The target was a DUF2493 domain-containing protein from Coprobacillaceae.

Target sequence: MAKVVIAGPRNFTNKEFIFSKLLELEILYHDGKDWTEIVEGGAKGVDTIAKQYAEEFSYPLKEFPADWDKYGKSAGPLRNQQMAEYSDVLIAFYNGSRGTSNIIKQAMQHGLTIHIIPIQ

Starting minibinder sequence: HESEEEKKERKAFITFLILILKGKIIYLKTQIKKVKAGEFGLGEEEKKEEIKSYRARIKNKENPIKYLKRLYKN

The predicted pose of the binder on its target:
Amino acid sequence: MAKVVIAGPRNFTNKEFIFSKLLELEILYHDGKDWTEIVEGGAKGVDTIAKQYAEEFSYPLKEFPADWDKYGKSAGPLRNQQMAEYSDVLIAFYNGSRGTSNIIKQAMQHGLTIHIIPIQ
Amino acid sequence: HESEEEKKERKAFITFLILILKGKIIYLKTQIKKVKAGEFGLGEEEKKEEIKSYRARIKNKENPIKYLKRLYKN
């Protein structure tokens, strides 16, 4: 059983591409463990499409929104730390963005299985 | 656009993914039968929880099959 973080940039919105990659990974590459929960950070773009994926394919969803009011600039990285601590797998749609770089680093530090999917 | 050869390869890959999902569903349905038959020595509440878990996992495979069948027709 695996809890899966899906992360990526706020400005990548290609739903068909994201869905296709998630299905491929779930079917072929999750190392025999069923996905039990989708995790995302509440942002626009990839996070929103991850929520749509959970809804379409009937997964429980765990959202970790950033608390900008309490933590200011640290809210994003702190939220990413929470997701890495909670989860087992990261799937990152990656074009070099700072936010996605941060969750990848957090996932490495917490020993998550990491799949990096290059995007433009 | 997509060539006839590319279309044929895509449809073959979609078919392959659907077959894997169907195999997983058969396994999960078999596990439900075993739980109901008492093969794991579970109490009534534990049986209900195990069956609920297996049914959720089956739904997680059935929904992608529907999606992939739509892609196949394109």

All structures and binding effects described here were predicted by computation, and none should be taken as an experimental result.

## Candidate 1: Ile20→Phe

Ile20, in the binder's first helix, rested against the target's Ile27. With Ile20→Phe in place, predicted binding fell, and the starting design remained the baseline. The variant could not be placed on the target with confidence, so the cause was uncertain, though a rigid ring may have been too bulky here.

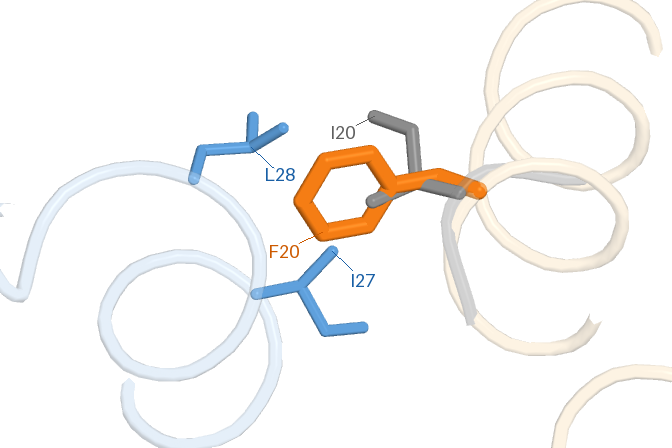
Ile20→Phe, laid onto the earlier design's pose near target Ile27 and Leu28, with the old side chain gray, the new one orange and target residues blue. The close-ups each come from a single predicted structure, whose polar contacts are dashed; the text goes by what most predictions agree on, which may be fewer bonds.

## Candidate 2: Phe13→Tyr

Phe13, earlier in the same helix, lay against target Glu24 and Leu28. Predicted affinity after Phe13→Tyr stood above that of the baseline, and the mutation was kept. Tyr13 hydrogen-bonded to Glu24, while the binder's Lys24 gained a hydrogen bond to the backbone of target Ile27. The added hydroxyl probably suited a neighboring carboxylate better than a bare ring did.

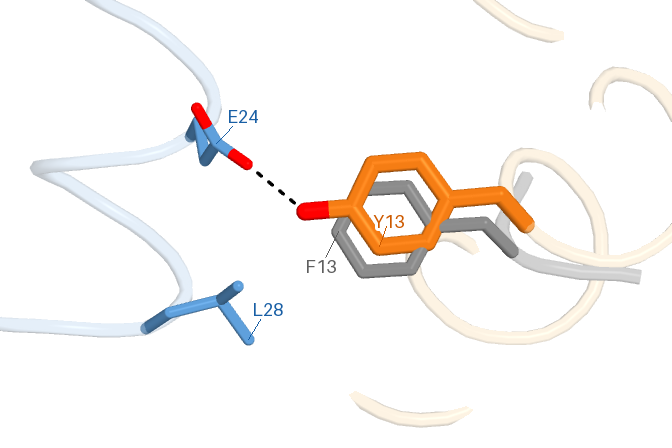
Phe13→Tyr with target Glu24 and Leu28.

## Candidate 3: Asn60→Pro

Asn60, in the binder's second helix, hydrogen-bonded to the backbone of target Phe57 and Ser58 and touched Tyr59. Judged against the baseline, Asn60→Pro conferred weaker predicted binding and was dropped. Only the Tyr59 contact survived. Proline has no hydrogen to donate and also strains helices, either of which could explain the loss.

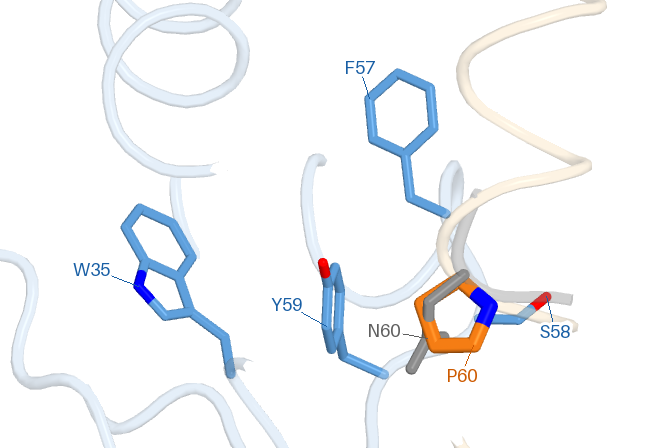
Asn60→Pro with target Trp35, Phe57, Ser58 and Tyr59.

## Candidate 4: Leu71→Met

Leu71, near the end of the second helix, only grazed target Glu16. Swapped into the baseline, Leu71→Met did not appreciably alter modelled binding, so leucine stayed. Methionine made the same marginal contact, suggesting that this position was too peripheral for a hydrophobic exchange to matter.

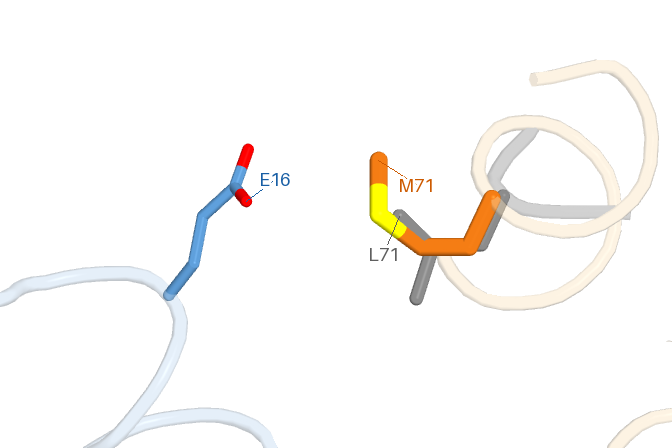
Leu71→Met with target Glu16.

## Candidate 5: Leu17→Ile

Leu17, in the first helix, nestled against target Ile27 and Leu28. When Leu17→Ile was put into the binder, predicted affinity fell sharply, and the mutation was discarded. No reliable bound arrangement emerged. Isoleucine matches leucine in size but branches closer to the backbone, so shape was a plausible, if unconfirmed, cause.

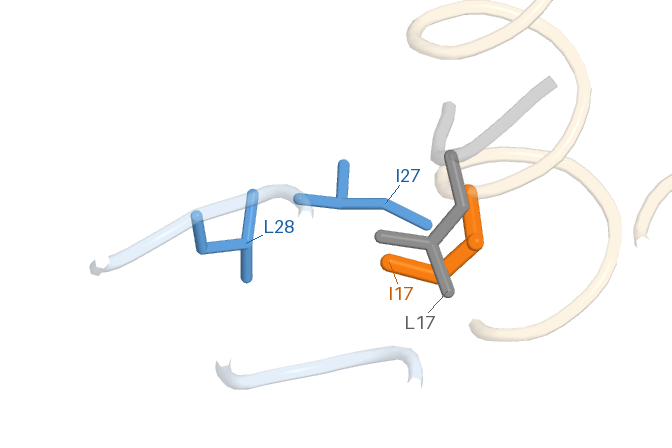
Leu17→Ile with target Ile27 and Leu28.

## Candidate 6: Asn60→His

This mutation replaced the asparagine that bonded to the backbone of target Phe57 and Ser58. With Asn60→His in place, predicted binding stayed about level, and the baseline was unchanged. His60 kept the Ser58 bond and the Tyr59 contact, while the binder's Asn63 took over the bond to Phe57. Unlike proline, histidine can donate a hydrogen bond, which probably made it an adequate substitute.

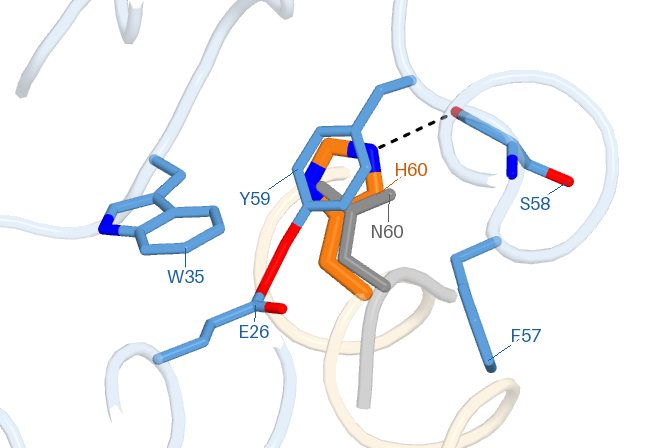
Asn60→His with target Glu26, Trp35, Phe57, Ser58 and Tyr59.

## Candidate 7: Pro64→Gln

Pro64 sat within the second helix, against target Leu23 and Phe57. Computed affinity after Pro64→Gln exceeded that of the baseline, and this candidate took its place. Glutamine preserved both contacts and added hydrogen bonds to target Glu26 and Tyr59. Its methylenes apparently covered the hydrophobic patch while its amide reached the polar rim, and removing proline may also have relaxed the helix.

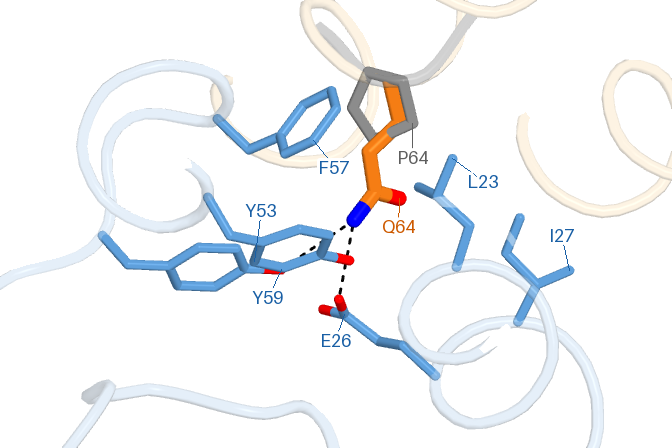
Pro64→Gln with target Leu23, Glu26, Ile27, Tyr53, Phe57 and Tyr59.

## Candidate 8: Lys24→Arg

The binder's Lys24, in the first helix, hydrogen-bonded to target His30 and the backbone of Ile27. Relative to the baseline, Lys24→Arg conferred improved predicted binding and was carried forward. Arginine kept the backbone bond and now lay against His30 instead of hydrogen-bonding to it. Its flat guanidinium group may have offered that ring a better surface at no cost in positive charge.

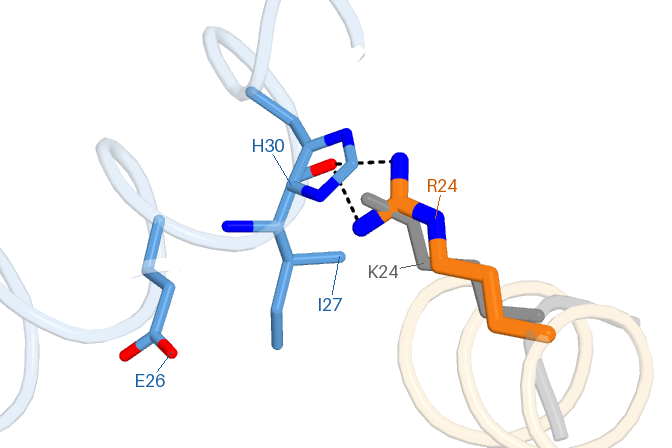
Lys24→Arg with target Glu26, Ile27 and His30.

## Candidate 9: Lys59→Asp

Lys59, in the second helix, leaned on target Ser58. Introduced into the baseline, Lys59→Asp left predicted binding essentially unaltered and was not retained. The shorter aspartate scarcely reached Ser58, implying that neither this contact nor the positive charge contributed much.

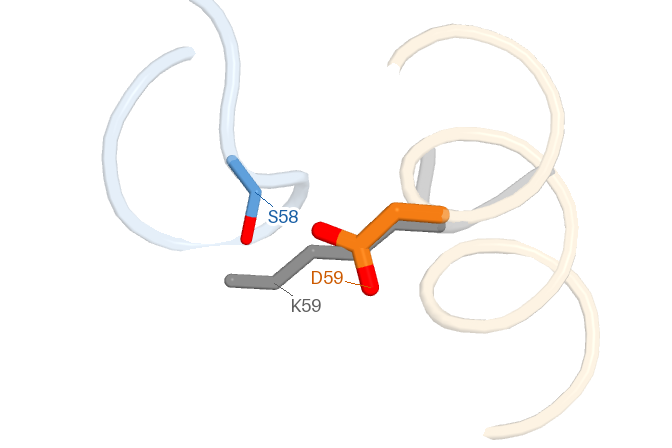
Lys59→Asp with target Ser58.

## Candidate 10: Leu21→Asp

Leu21 was another first-helix residue in contact with target Ile27. When Leu21→Asp went into the binder, predicted affinity fell, and the baseline stood. Aspartate still touched Ile27, and the binder's Arg24 gained a hydrogen bond to target His30. That seemingly did not repay the cost of setting a small, charged group against a hydrophobic side chain.

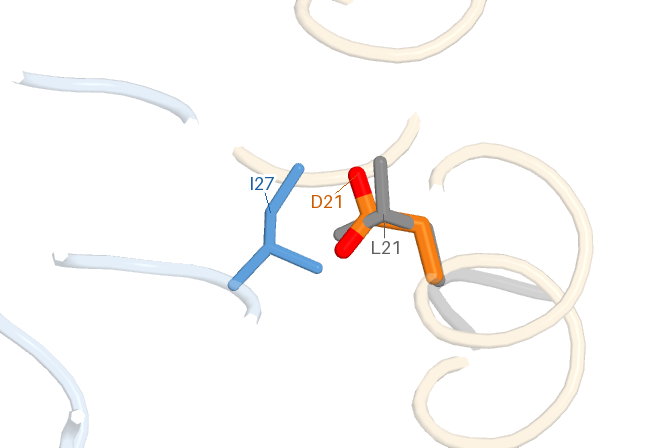
Leu21→Asp with target Ile27.

## Candidate 11: Leu21→Trp

The same leucine, whose partner was target Ile27, was next exchanged for tryptophan. With Leu21→Trp in place, predicted binding rose, giving a new baseline. The indole spread across target Glu26, Ile27 and His30. The binder's Arg24 traded its Ile27 backbone bond for a salt bridge to target Asp34, Tyr13 settled against target Glu24, and Arg57 reached target Thr36. The broader coverage and these adjustments probably both helped.

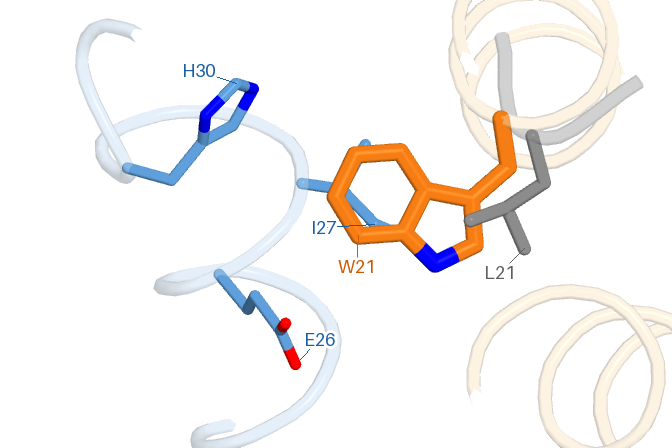
Leu21→Trp with target Glu26, Ile27 and His30.

## Candidate 12: Leu17→Ile

Leu17 still touched target Ile27 and Leu28, but the baseline now also carried Gln64, Arg24 and Trp21. Predicted affinity after Leu17→Ile stood below that of the baseline, and leucine was again retained. This time the contacts could be read: isoleucine held Ile27 but lost Leu28. That supported the idea that leucine's shape let it span both.

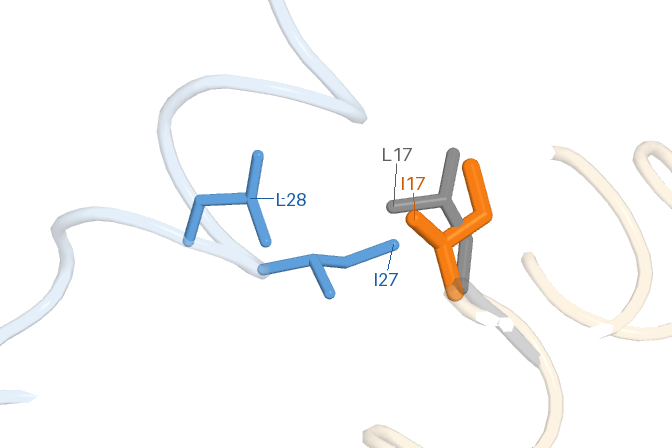
Leu17→Ile with target Ile27 and Leu28.

## Candidate 13: Lys59→Leu

Here the lysine beside target Ser58 gave way to a hydrophobic residue. Judged against the baseline, Lys59→Leu conferred no real change in predicted binding and was set aside. Leucine touched Ser58 much as lysine had, and a small polar partner presumably offered it little to bury.

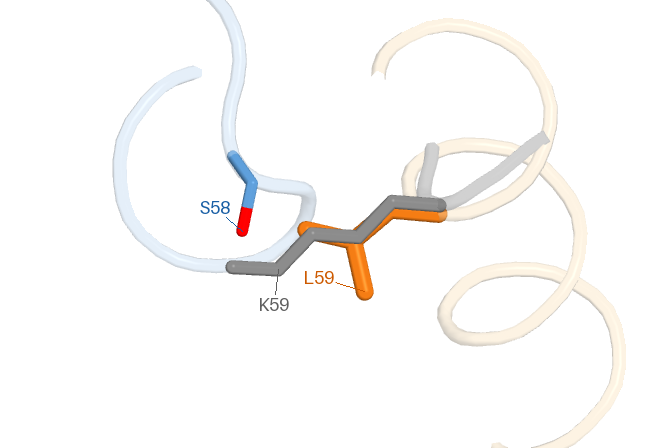
Lys59→Leu with target Ser58.

## Candidate 14: Leu28→Glu

The binder's own Leu28, in the first helix, made only glancing contact with target Asp34. Swapped into the baseline, Leu28→Glu severely impaired predicted binding and was rejected. Glutamate brought a negative charge close to Asp34, and the binder's Arg24 lost its salt bridge there. Binder Arg57 and Lys59 also let go of target Thr36 and Ser58, while Asn60 gained a hydrogen bond to target Tyr59 and Leu71 moved against Glu16. Repulsion most likely shifted the interface.

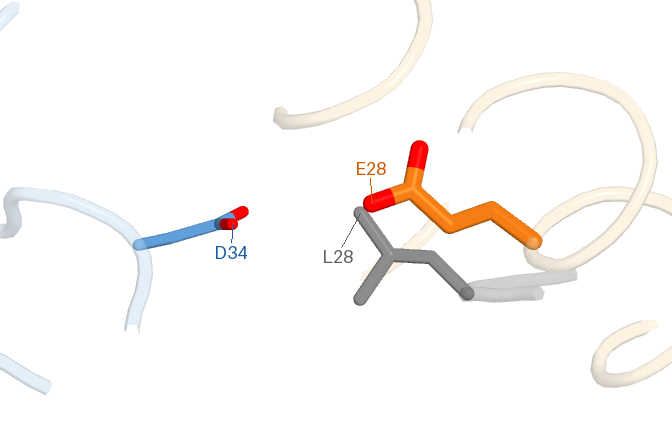
Leu28→Glu with target Asp34.

## Candidate 15: Asn63→Leu

Asn63, in the second helix, touched target Phe57 and hydrogen-bonded to Ser58. When Asn63→Leu was put into the binder, predicted affinity rose, and this became the baseline. Leucine gave up the hydrogen bond but stayed against Phe57. Nonpolar contact with the ring was probably worth more than a bond that water could readily replace.

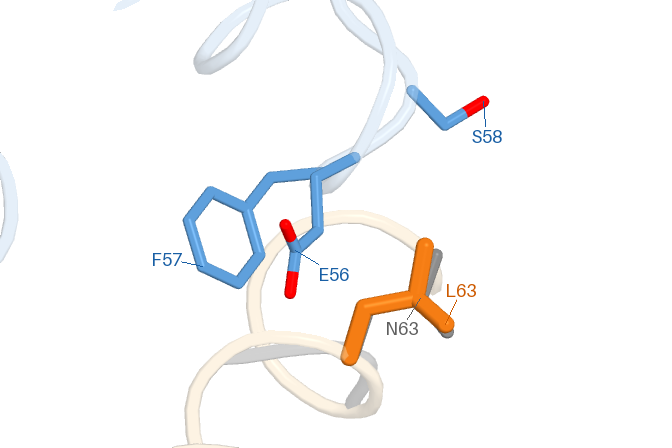
Asn63→Leu with target Glu56, Phe57 and Ser58.

## Candidate 16: Lys61→Glu

Lys61, in the second helix, formed a salt bridge with target Asp34. With Lys61→Glu in place, predicted binding fell steeply, so lysine stayed. The model found no trustworthy way to seat this variant. Reversing the charge would have removed the bridge and could have added repulsion, but this candidate could not separate the two effects.

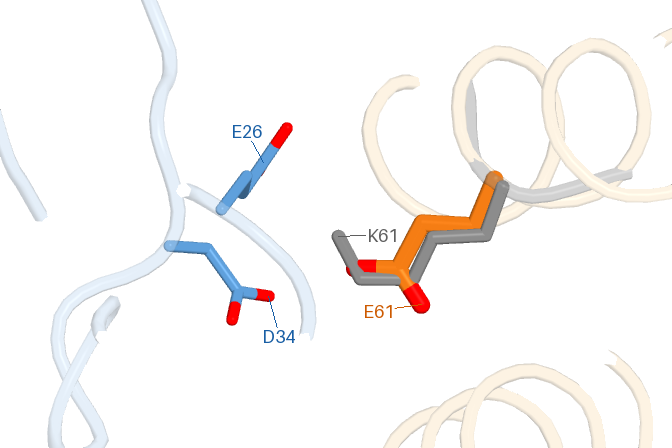
Lys61→Glu, laid onto the earlier design's pose, with target Glu26 and Asp34.

## Candidate 17: Lys61→Ala

This mutation trimmed the same partner of target Asp34 to a neutral methyl group. Predicted affinity after Lys61→Ala stood far below that of the baseline, which was retained. Alanine made no consistent target contact, and the first helix shifted. Its Trp21 and Arg24 left target His30 for Leu23 and Glu26 respectively, Leu17 lost target Ile27, and Phe16 met target Leu28. Losing the salt bridge thus seemed damaging even without repulsion.

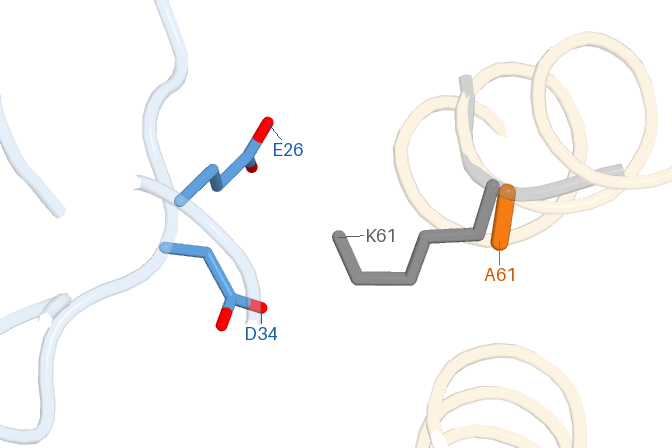
Lys61→Ala with target Glu26 and Asp34.

## Candidate 18: Leu28→Ile

The binder's Leu28 still only brushed target Asp34. Compared with the baseline, Leu28→Ile conferred much the same predicted binding and was not adopted. Isoleucine was just as loosely engaged, suggesting that glutamate's charge, more than its shape, had caused the earlier loss.

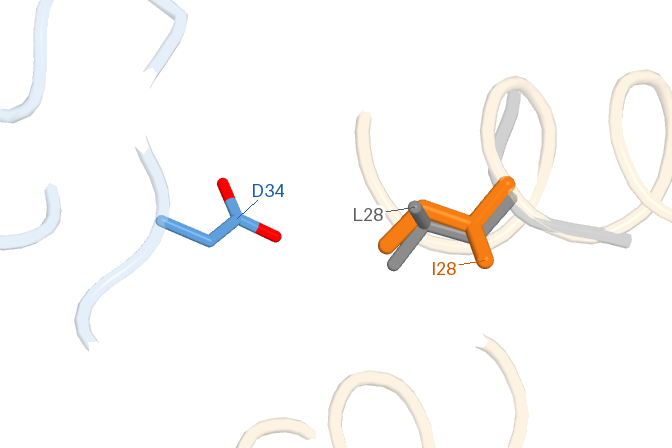
Leu28→Ile with target Asp34.

## Candidate 19: Lys59→Asn

Lys59, still against target Ser58, was exchanged for a neutral amide. In the baseline, Lys59→Asn made no appreciable difference to predicted binding, and lysine remained. Asparagine hardly reached Ser58. With acidic, hydrophobic and polar replacements all tolerated, the position appeared to matter little.

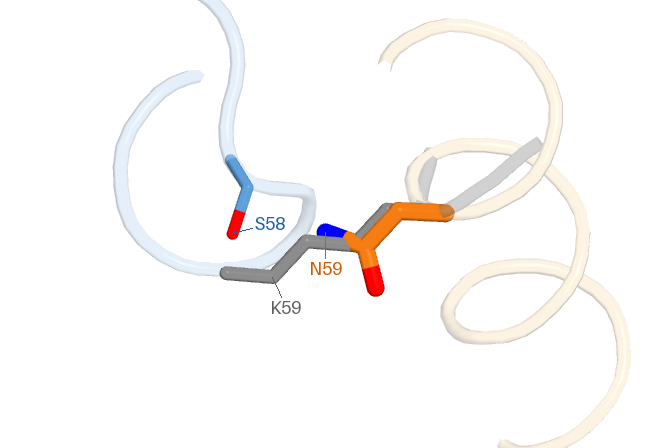
Lys59→Asn with target Ser58.

## What the predictions favor

The overall best design was candidate 15, which combined Phe13→Tyr, Leu21→Trp, Lys24→Arg, Asn63→Leu and Pro64→Gln. It was predicted to bind far better than the starting design, with a confidently modelled interface.

Final sequence: HESEEEKKERKAYITFLILIWKGRIIYLKTQIKKVKAGEFGLGEEEKKEEIKSYRARIKNKELQIKYLKRLYKN

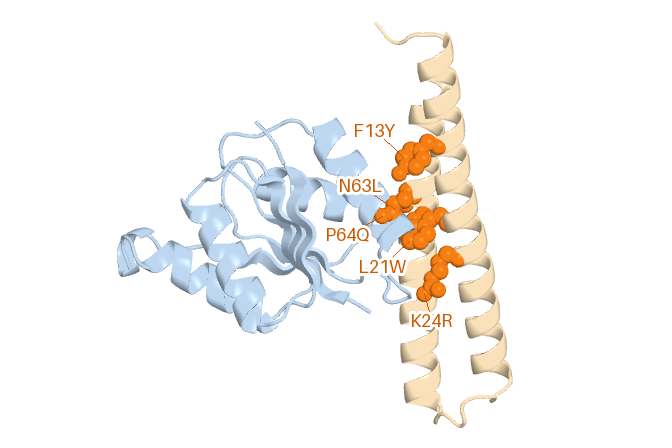
The final complex, with the target pale blue, the binder pale orange and the side chains that differ from the start shown as orange spheres.

Along the binder's first helix, the predictions favor well-fitted hydrophobic residues around target Ile27: Leu17, which also reached Leu28, Ile20, and a broad tryptophan at 21 extending to Glu26 and His30. Beside them, they favor a tyrosine at 13 to hydrogen-bond with target Glu24.

Around target Asp34 they favor positive charge. Binder Arg24, Arg57 and Lys61 all formed salt bridges with it in the final model, and Lys61 appeared especially important. Arg24 also lay against target His30 and bonded to the Gly32 backbone.

Along the second helix, they favor leucine at 63 against target Phe57, and glutamine at 64, which covered Leu23 and Phe57 while bonding to Glu26, Tyr53 and Tyr59. Position 60 suits a donor to the target backbone, either asparagine or histidine. Binder Tyr67, against target Phe19, Leu23 and Phe57, and Arg70, paired with target Glu56, completed this face but, like Arg57, were never varied.

Binder position 59 tolerated varied chemistry, and 28 and 71 accepted conservative hydrophobic swaps. The predictions argue against acidic residues at 21, 28 or 61, removing the charge at 61, isoleucine at 17, phenylalanine at 20, and proline at 60 or 64.